User: The target is ribose 5-phosphate isomerase B from Chloroflexota.

Target sequence: MMKIAIGNDHRGYALKKKIVKWLGEHGHDVNDFGAHSEESADYPDFAHAVAGAIANGEVDRGILICGTGIGMCMTANKLKGIRAALCYKSEYAVLARQHNDANILCLGELNGDEHNLEVLRAFINTAFEGGRHQCRVDKIAGCY

Starting minibinder: SERELRETQAQLETNQIRLAAMKKFHKAEPGNQKYAKLVKKLEKKVKELKKEVARLEKEVAHHHH

Co-folded model of the target and the binder:
């Protein structure tokens, strides 16, 4: 059971609905910041909402969806304490969790729903390994 | 210290960015009490952080005199 914030632009709306359904079915508490339609929307506002919730300790994980995921990732990573990872393959989501303690997953809807759901499941179900990785993770924030 | 000042400035920046986004969400859904309460909480936090930045700036300036 985790608290999860999710945000999407208009291109990510359909995938977000599938993700929210999956998360709810698996007992997670979802805070959905929208967008809530396919009408055009500015992705940075959603990245700020989700990243802010993470940075303030209000949720455990964030999920951000746009066309490629790139803009969401760039925007989220501007906030201190955020470790957003753009993942196209489930293997990268596993490593982002295990080695990098990624707290936000960024998805591109262009990658396809089935691939993105596999990536989501890997991100949600993979623990940080800690140990020697903690020192490297700590340096990410120290560059600000 | 200068480190404390930089860290508090970063917290202020993060919360100002979040507040700006949440004001837009509140404007789009004015009846959403979750967003209204969050905007008020963030306004208070930003105000408190601004005071702390000002205090730390004076502290750092004093050590350079």
């Amino acid at each position: 059971m985790m608290k999860i914030a999710i945000g999407n632009d208009h291109r990510g709306y359909a995938l977000k609905k599938k993700i929210v359904k999956w998360l709810g079915e698996h007992g997670h508490d979802v805070n959905d910041f929208g967008a809530h339609s396919e009408e055009s929307a500015d992705y940075p506002d959603f990245a700020h909402a989700v990243a802010g919730a993470i940075a303030n300790g209000e949720v455990d994980r964030g999920i951000l969806i746009c066309g490629t995921g790139i803009g969401m990732c760039m925007t989220a990573n501007k906030l201190k304490g955020i470790r957003a990872a753009l993942c196209y393959k489930s293997e990268y989501a596993v490593l982002a969790r295990q080695h990098n303690d990624a707290n936000i997953l960024c998805l591109g809807e262009l990658n396809g729903d089935e691939h993105n759901l596999e990536v989501l499941r890997a991100f949600i179900n993979t623990a940080f390994e800690g140990g020697r990785h903690q020192c490297r993770v700590d340096k990410i924030a120290g560059c600000y | 210290s200068e480190r404390e000042l930089r860290e508090t400035q970063a917290q202020l920046e993060t919360n100002q960015i979040r507040l700006a986004a949440m004001k837009k969400f509140h404007k789009a859904e004015p009846g959403n009490q979750k967003y209204a309460k969050l905007v008020k909480k963030l306004e208070k936090k930003v105000k408190e952080l601004k005071k702390e930045v000002a205090r730390l700036e004076k502290e750092v300036a004093h050590h350079h005199h």

All structures and binding effects here are computed predictions that only experiments could confirm.

Would ordering R18K, A21N and Y35I together give me a better binder than I have now?

Reply: No, a far worse binder is predicted. In the parent, meaning the best design so far, R18 on helix 1 rests against target G52 and A53 and forms a salt bridge with target E58. Binder A21 grazes target D45, H48 and A49, while Y35 on helix 2 leans on target F33. The variant cannot be placed reliably on the target, so its new contacts are unknown and no single substitution can be blamed.

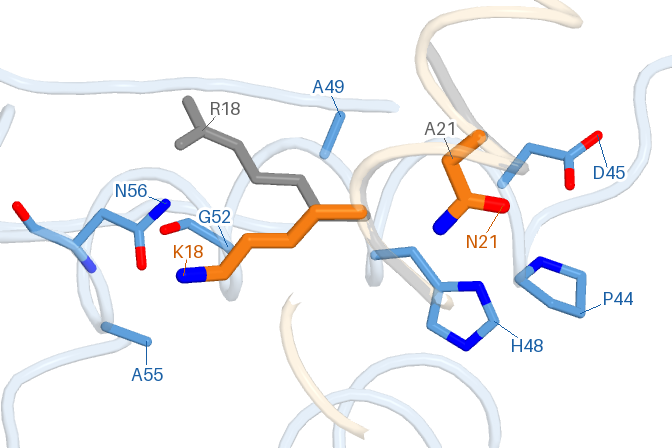
R18K and A21N laid onto the parent's pose, with old side chains gray, new ones orange and target residues, including D45, H48 and G52, blue. These views use one predicted model apiece and draw its polar contacts as dashes; only those that persist from model to model count as bonds in the text.

User: Classify the effect of E7D, A10Y and R18L on binding as increased, decreased, or unchanged.

Reply: Decreased, and sharply, in the prediction. The parent's E7 brushes target K80, and its small A10 sits against that lysine. Tyrosine could crowd this spot, and leucine cannot reproduce arginine's salt bridge to target E58, but no dependable structure emerges to check either idea.

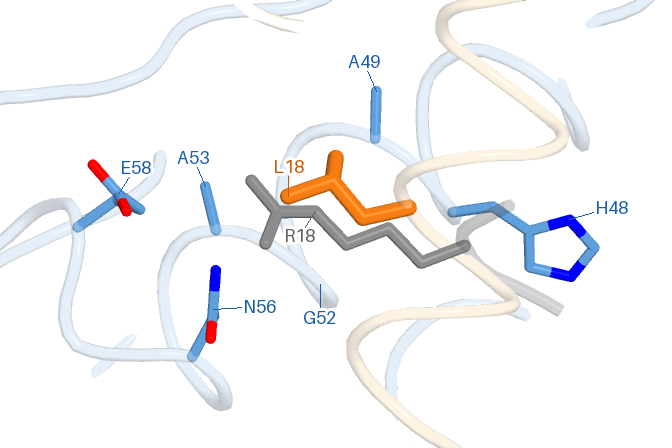
R18L beside target G52, A53 and E58.

User: Up, down, or flat: binding after T14Y, I17Q and F25I?

Reply: Down, by a large predicted margin. Along helix 1, the parent's T14 meets target L79, its I17 meets target H48 and L79, and its F25 covers target F33, D45, F46 and A49. The variant has no clear placement. Changing size, polarity and shape together plausibly disrupts this largely nonpolar strip.

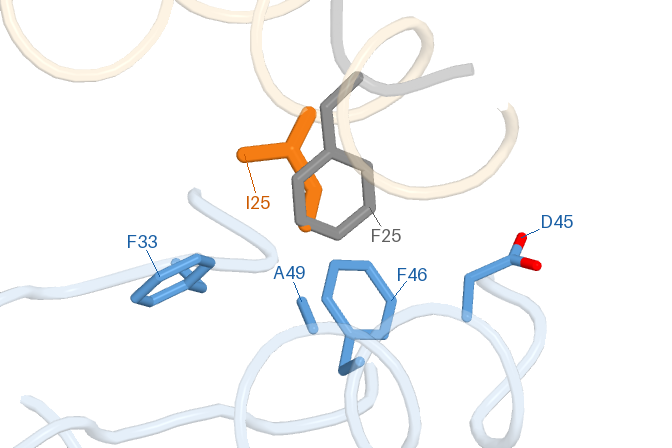
F25I with target F33, D45, F46 and A49.

User: Answer with up, down, or flat: how does the E7D, N15V, E29K variant affect binding?

Reply: Down, with much weaker binding expected. Binder N15 hydrogen-bonds to target N56, whereas binder E7 and the loop residue E29 only skim target K80 and H36, respectively. Valine's side chain cannot make that bond, which may matter, although the variant's contacts are too uncertain to tell.

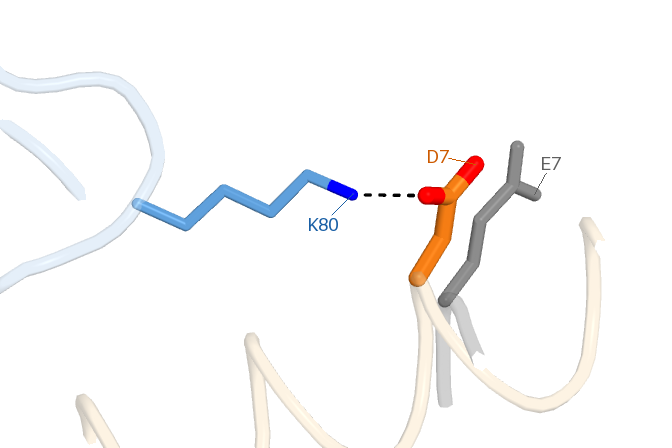
E7D next to target K80.

User: State whether M22L with L38K and K41D is favourable or unfavourable for binding.

Reply: Unfavourable, and strongly so, as modelled. Binder M22 lies against target F33 and A49. On helix 2, L38 sits near target E58 and K41 forms a salt bridge with it. Aspartate would turn that attraction into repulsion, one possible reason why no trustworthy complex emerges.

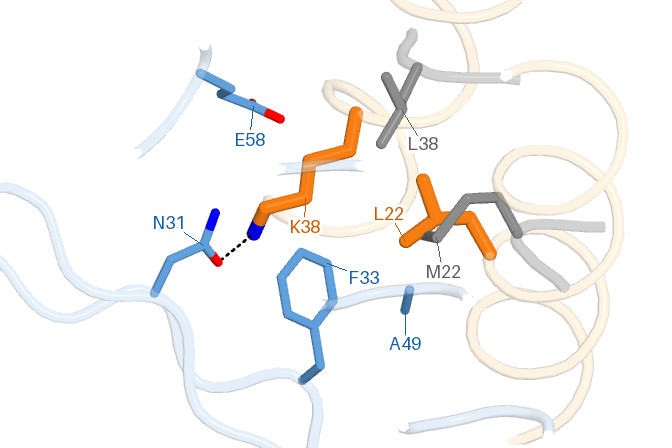
M22L and L38K with target F33, A49 and E58.

User: Predict the consequence of R18H, F25Y and L42A for target engagement.

Reply: Probably much weaker engagement. Histidine is shorter than arginine and mostly neutral, so it is unlikely to keep the salt bridge to target E58. Tyrosine adds a hydroxyl where binder F25 meets the target's aromatic rings, and alanine trims binder L42, which only grazes target N56. The new arrangement is unresolved, leaving the cause open.

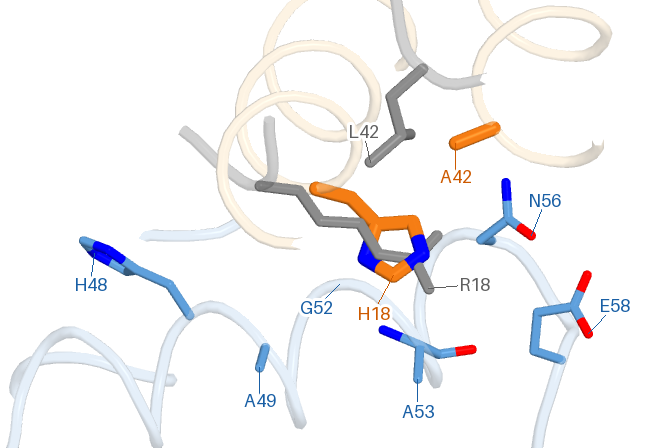
R18H and L42A near target G52, N56 and E58.

User: Would ordering R18I alone give me a better binder?

Reply: No, it is predicted to be far worse. This substitution is enough to leave the binder without a reliable placement. Isoleucine is short, branched and uncharged, which suggests that this parent depends on arginine's reach across target G52 and A53, its pairing with target E58, or both.

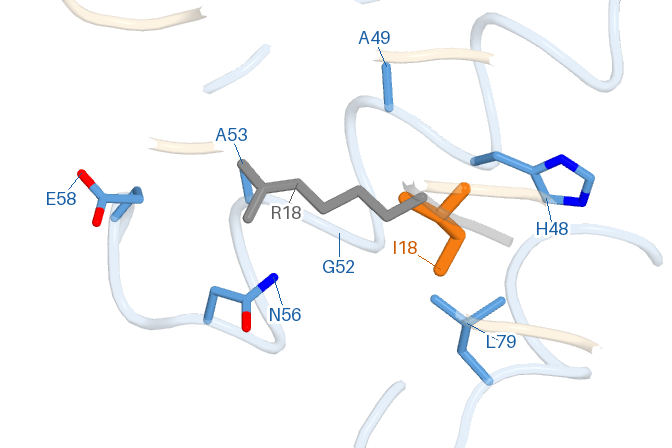
R18I among target G52, A53, N56 and E58.

User: Is binding increased, decreased, or unchanged by M22E?

Reply: Increased, according to the prediction, so this variant becomes the parent. Glutamate keeps methionine's contact with target F33 but gives up target A49. Binder A21 now meets target D45, and binder K34 lies against target F33 and hydrogen-bonds to the backbone of target D32. Binder F25 and Y35 lose their packing with F33. The benefit may come from this rearrangement, since glutamate itself gains no charged partner on the target.

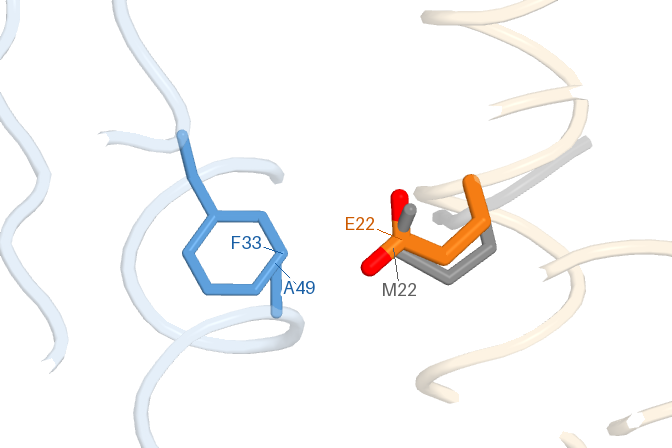
M22E beside target F33 and A49.

User: Up, down, or flat: binding after F25L?

Reply: Flat, as computed, so the parent keeps F25. Leucine still touches target D45 and F46 but no longer A49. Binder A21 gains target H48, while binder K34 loses its packing against target F33. These shifts may offset each other, and a ring at position 25 appears dispensable.

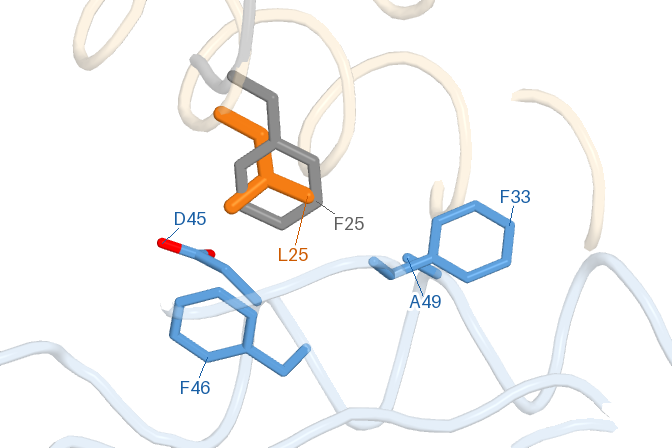
F25L facing target D45, F46 and A49.

User: Answer with up, down, or flat: how do A10V, N15A and E22I together affect binding?

Reply: Down, with a steep predicted drop. In the parent, these positions contact target K80, N56 and F33, respectively, but the variant yields no credible complex. Like N15V, N15A removes the group that hydrogen-bonds to N56. That makes it a suspect, though both come with other substitutions.

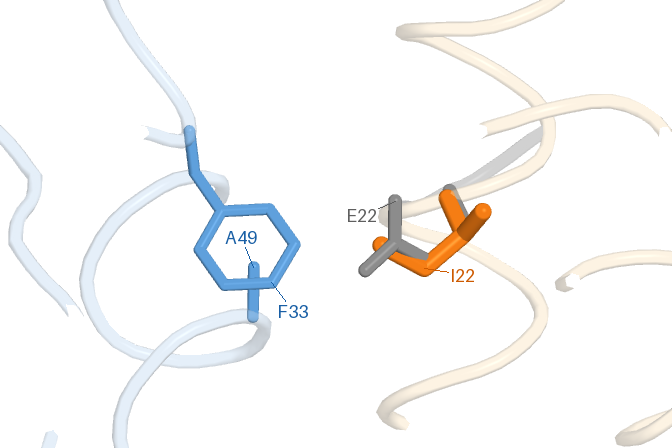
E22I with target F33 and A49.

User: State whether R18Y is favourable or unfavourable for binding.

Reply: Unfavourable on this parent, with a large computed loss. Arginine spans target G52 and A53 and pairs with target E58. Tyrosine removes the positive charge and brings a rigid ring, and where it would settle is uncertain because the binder has no well-defined placement.

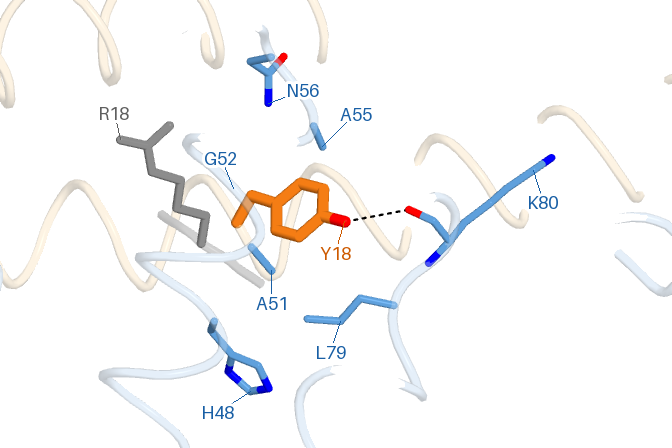
R18Y with target H48, G52, A55 and N56.

User: Predict the consequence of R18N, A21P and K34Y for target engagement.

Reply: Probably far weaker engagement. Asparagine cannot form the salt bridge to target E58, and proline may distort helix 1 where binder A21 meets target D45. The parent's K34 hydrogen-bonds to target N31 and the D32 backbone and touches target F33, so those contacts are also at risk. No reliable structure separates these possibilities.

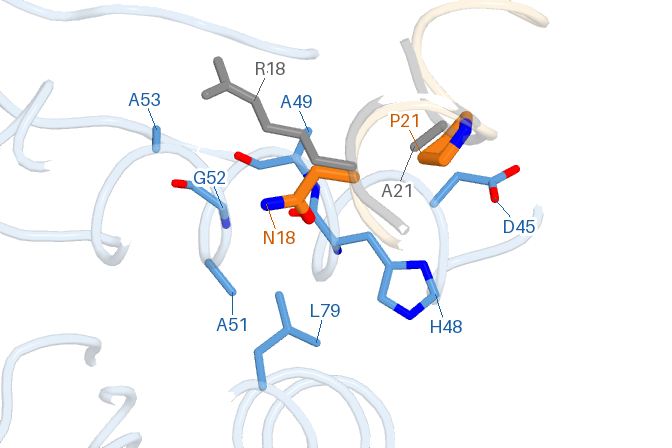
R18N and A21P laid onto the parent's pose near target D45, H48 and G52.

User: Would ordering T14I, R18Y and E22M give me a better binder than I have now?

Reply: Yes, a better binder is predicted, and it becomes the parent. Binder Y18 lies across target A49, G52, A53, N56 and E58, with a hydrogen bond to E58 replacing the salt bridge. Binder I14 meets target A55 and K80, whereas threonine meets L79, and the restored M22 regains target A49.

Elsewhere, binder F25 recovers target F33 and binder K45 hydrogen-bonds to target N56, while binder A10, A21 and K34 lose packing contacts. Since R18Y alone fares badly, the ring apparently needs I14, M22 or both.

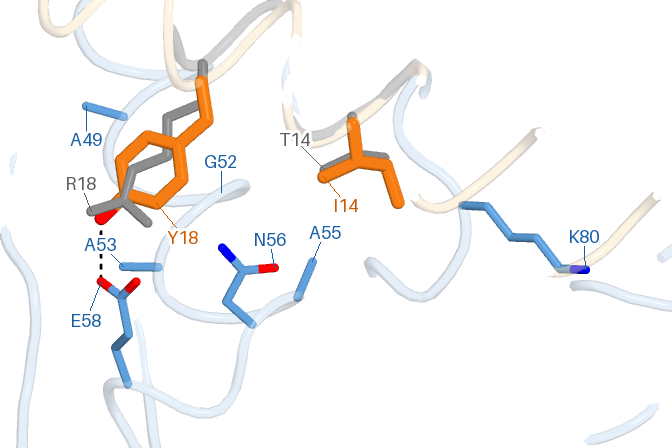
R18Y and T14I with target G52, A55, E58 and K80.

User: Classify binding after N15E, K24R and L42F as increased, decreased, or unchanged.

Reply: Decreased, heavily, in the model. Binder E15 loses asparagine's hydrogen bond to target N56, R24 keeps lysine's salt bridge to target D45, and F42 presses against target N56 and E58. Binder K41 gains a salt bridge to E58, but binder Y18 loses its hold on that residue and K45 loses its bond to N56. Disruption of these hydrogen bonds plausibly outweighs the added contacts.

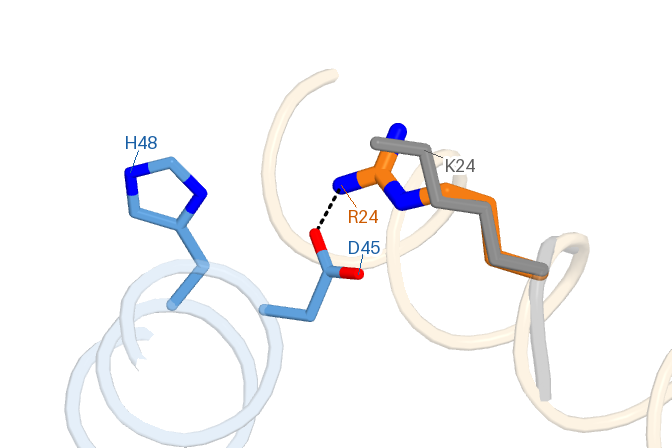
K24R alongside target D45 and H48.

User: Up, down, or flat: binding after I14T, K24R and Y35M?

Reply: Flat in the prediction, so the parent stays. Binder T14 only skims the patch around target A55 and K80, R24 keeps the salt bridge to target D45, and M35 loses tyrosine's packing and backbone hydrogen bond with target F33. Binder M22 and F25 also shed contacts, while A10 and A21 gain target K80 and D45, respectively. The contacts do not readily explain why these losses cost so little, but Y18 evidently can work without I14.

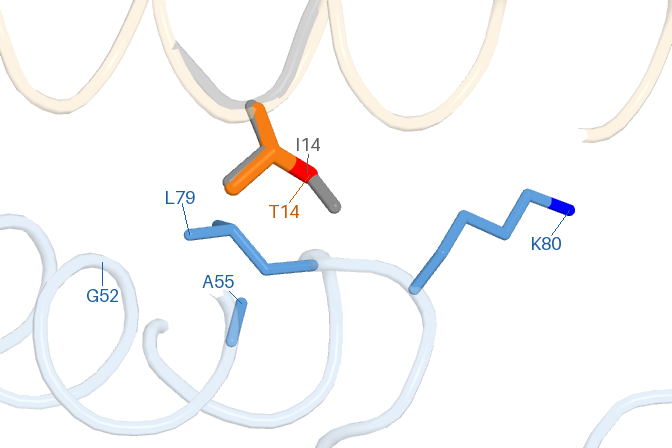
I14T near target A55, L79 and K80.

User: Answer with up, down, or flat: how does the F25L, Y35F, L38M variant affect binding?

Reply: Up, as predicted, and all three substitutions carry forward into the parent. Binder L25 keeps target F33 and F46 but releases D45 and A49. Binder F35 stays against target F33 without tyrosine's hydrogen bond, and M38 only brushes target E58.

Binder A21 now nestles against target D45 and H48, and E29 hydrogen-bonds to target H36. Meanwhile, binder M22 loses target A49, and K34 loses its bonds to target N31 and D32. Leucine may let helix 1 settle closer, but F25L alone looks neutral on an earlier parent, so credit belongs to the combination.

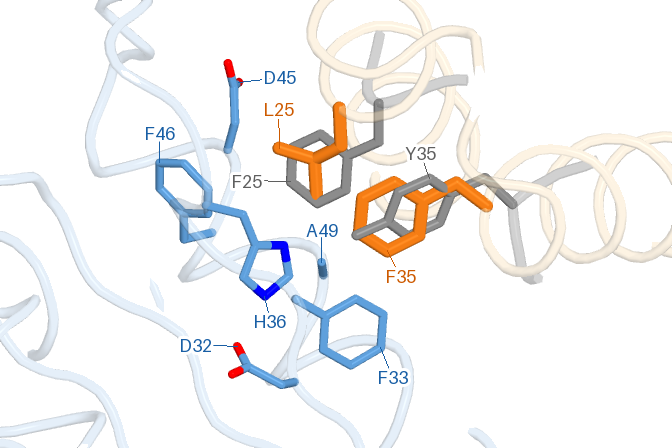
F25L and Y35F around target F33, H36 and F46.

User: State whether Y18F with K24P and K41Y is favourable or unfavourable for binding.

Reply: Unfavourable, with a large loss expected. Binder F18 still covers target A49, G52, A53 and N56 but, lacking the hydroxyl, loses E58. Binder P24 gives up the salt bridge to target D45 and may strain the helix, while Y41, like the lysine it replaces, hardly reaches target E58. Either lost polar interaction could contribute.

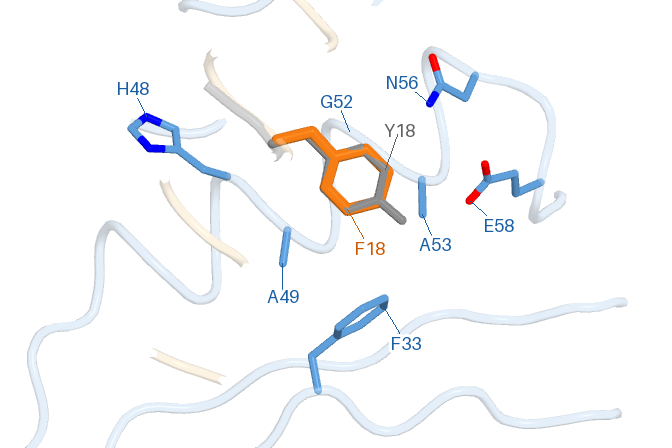
Y18F with target A49, G52, N56 and E58.

User: Predict the consequence of Y18H, K24R and K45I for target engagement.

Reply: Probably much weaker engagement. Binder H18 touches target A49 and G52 and hydrogen-bonds to target N56, but loses tyrosine's contacts with A53 and E58. Binder R24 retains the salt bridge to target D45, and I45 loses lysine's faint contact with target N56. A new salt bridge from binder K41 to target E58 does not appear to compensate. The smaller ring is a likely cause, though it is not isolated.

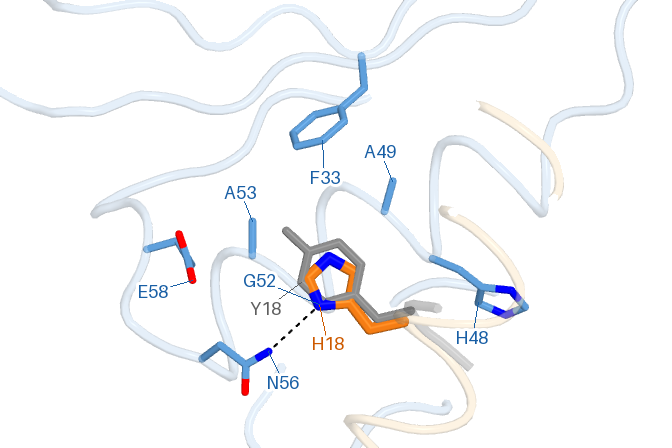
Y18H beside target A49, G52, N56 and E58.

User: Which design is best overall, and what does this target want from a binder?

Reply: The best carries T14I, R18Y, F25L, Y35F and L38M. It is predicted to bind far better than the start, with a confidently modelled interface.

Its sequence: SERELRETQAQLEINQIYLAAMKKLHKAEPGNQKFAKMVKKLEKKVKELKKEVARLEKEVAHHHH

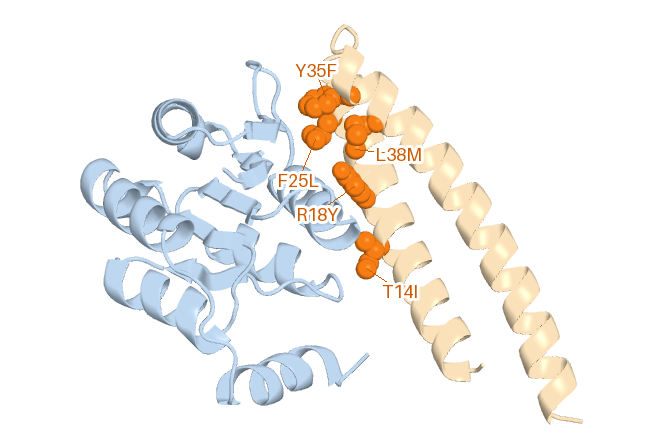
The whole final complex, with the target pale blue, the binder pale orange and side chains that differ from the start as orange spheres.

The predictions favour an interface carried by helix 1 and centred on position 18, whose side chain crosses the target's small G52 and A53 and offers a polar tip to E58. Arginine serves at the start. Tyrosine serves in the best designs, alongside binder M22, but fares badly alongside T14 and E22.

Around it, they favour nonpolar binder residues: I14 against target A55 and K80, I17 against target H48 and L79, a small A21 against target D45 and H48, and M22, L25 and F35 around target F33, with L25 also reaching F46. Positions 14, 22, 25 and 35 allow some variation, even glutamate at 22 alongside R18. The favoured polar contacts are binder N15 with target N56, a positive residue at 24 with target D45, and binder E29 with target H36.

The predictions argue most directly against a side chain at 18 that cannot bond to target E58. With less certainty, because those substitutions come in groups, they also argue against replacing binder N15, putting proline in helix 1, or placing an acid at 41 or a bulky ring at 42 near target E58.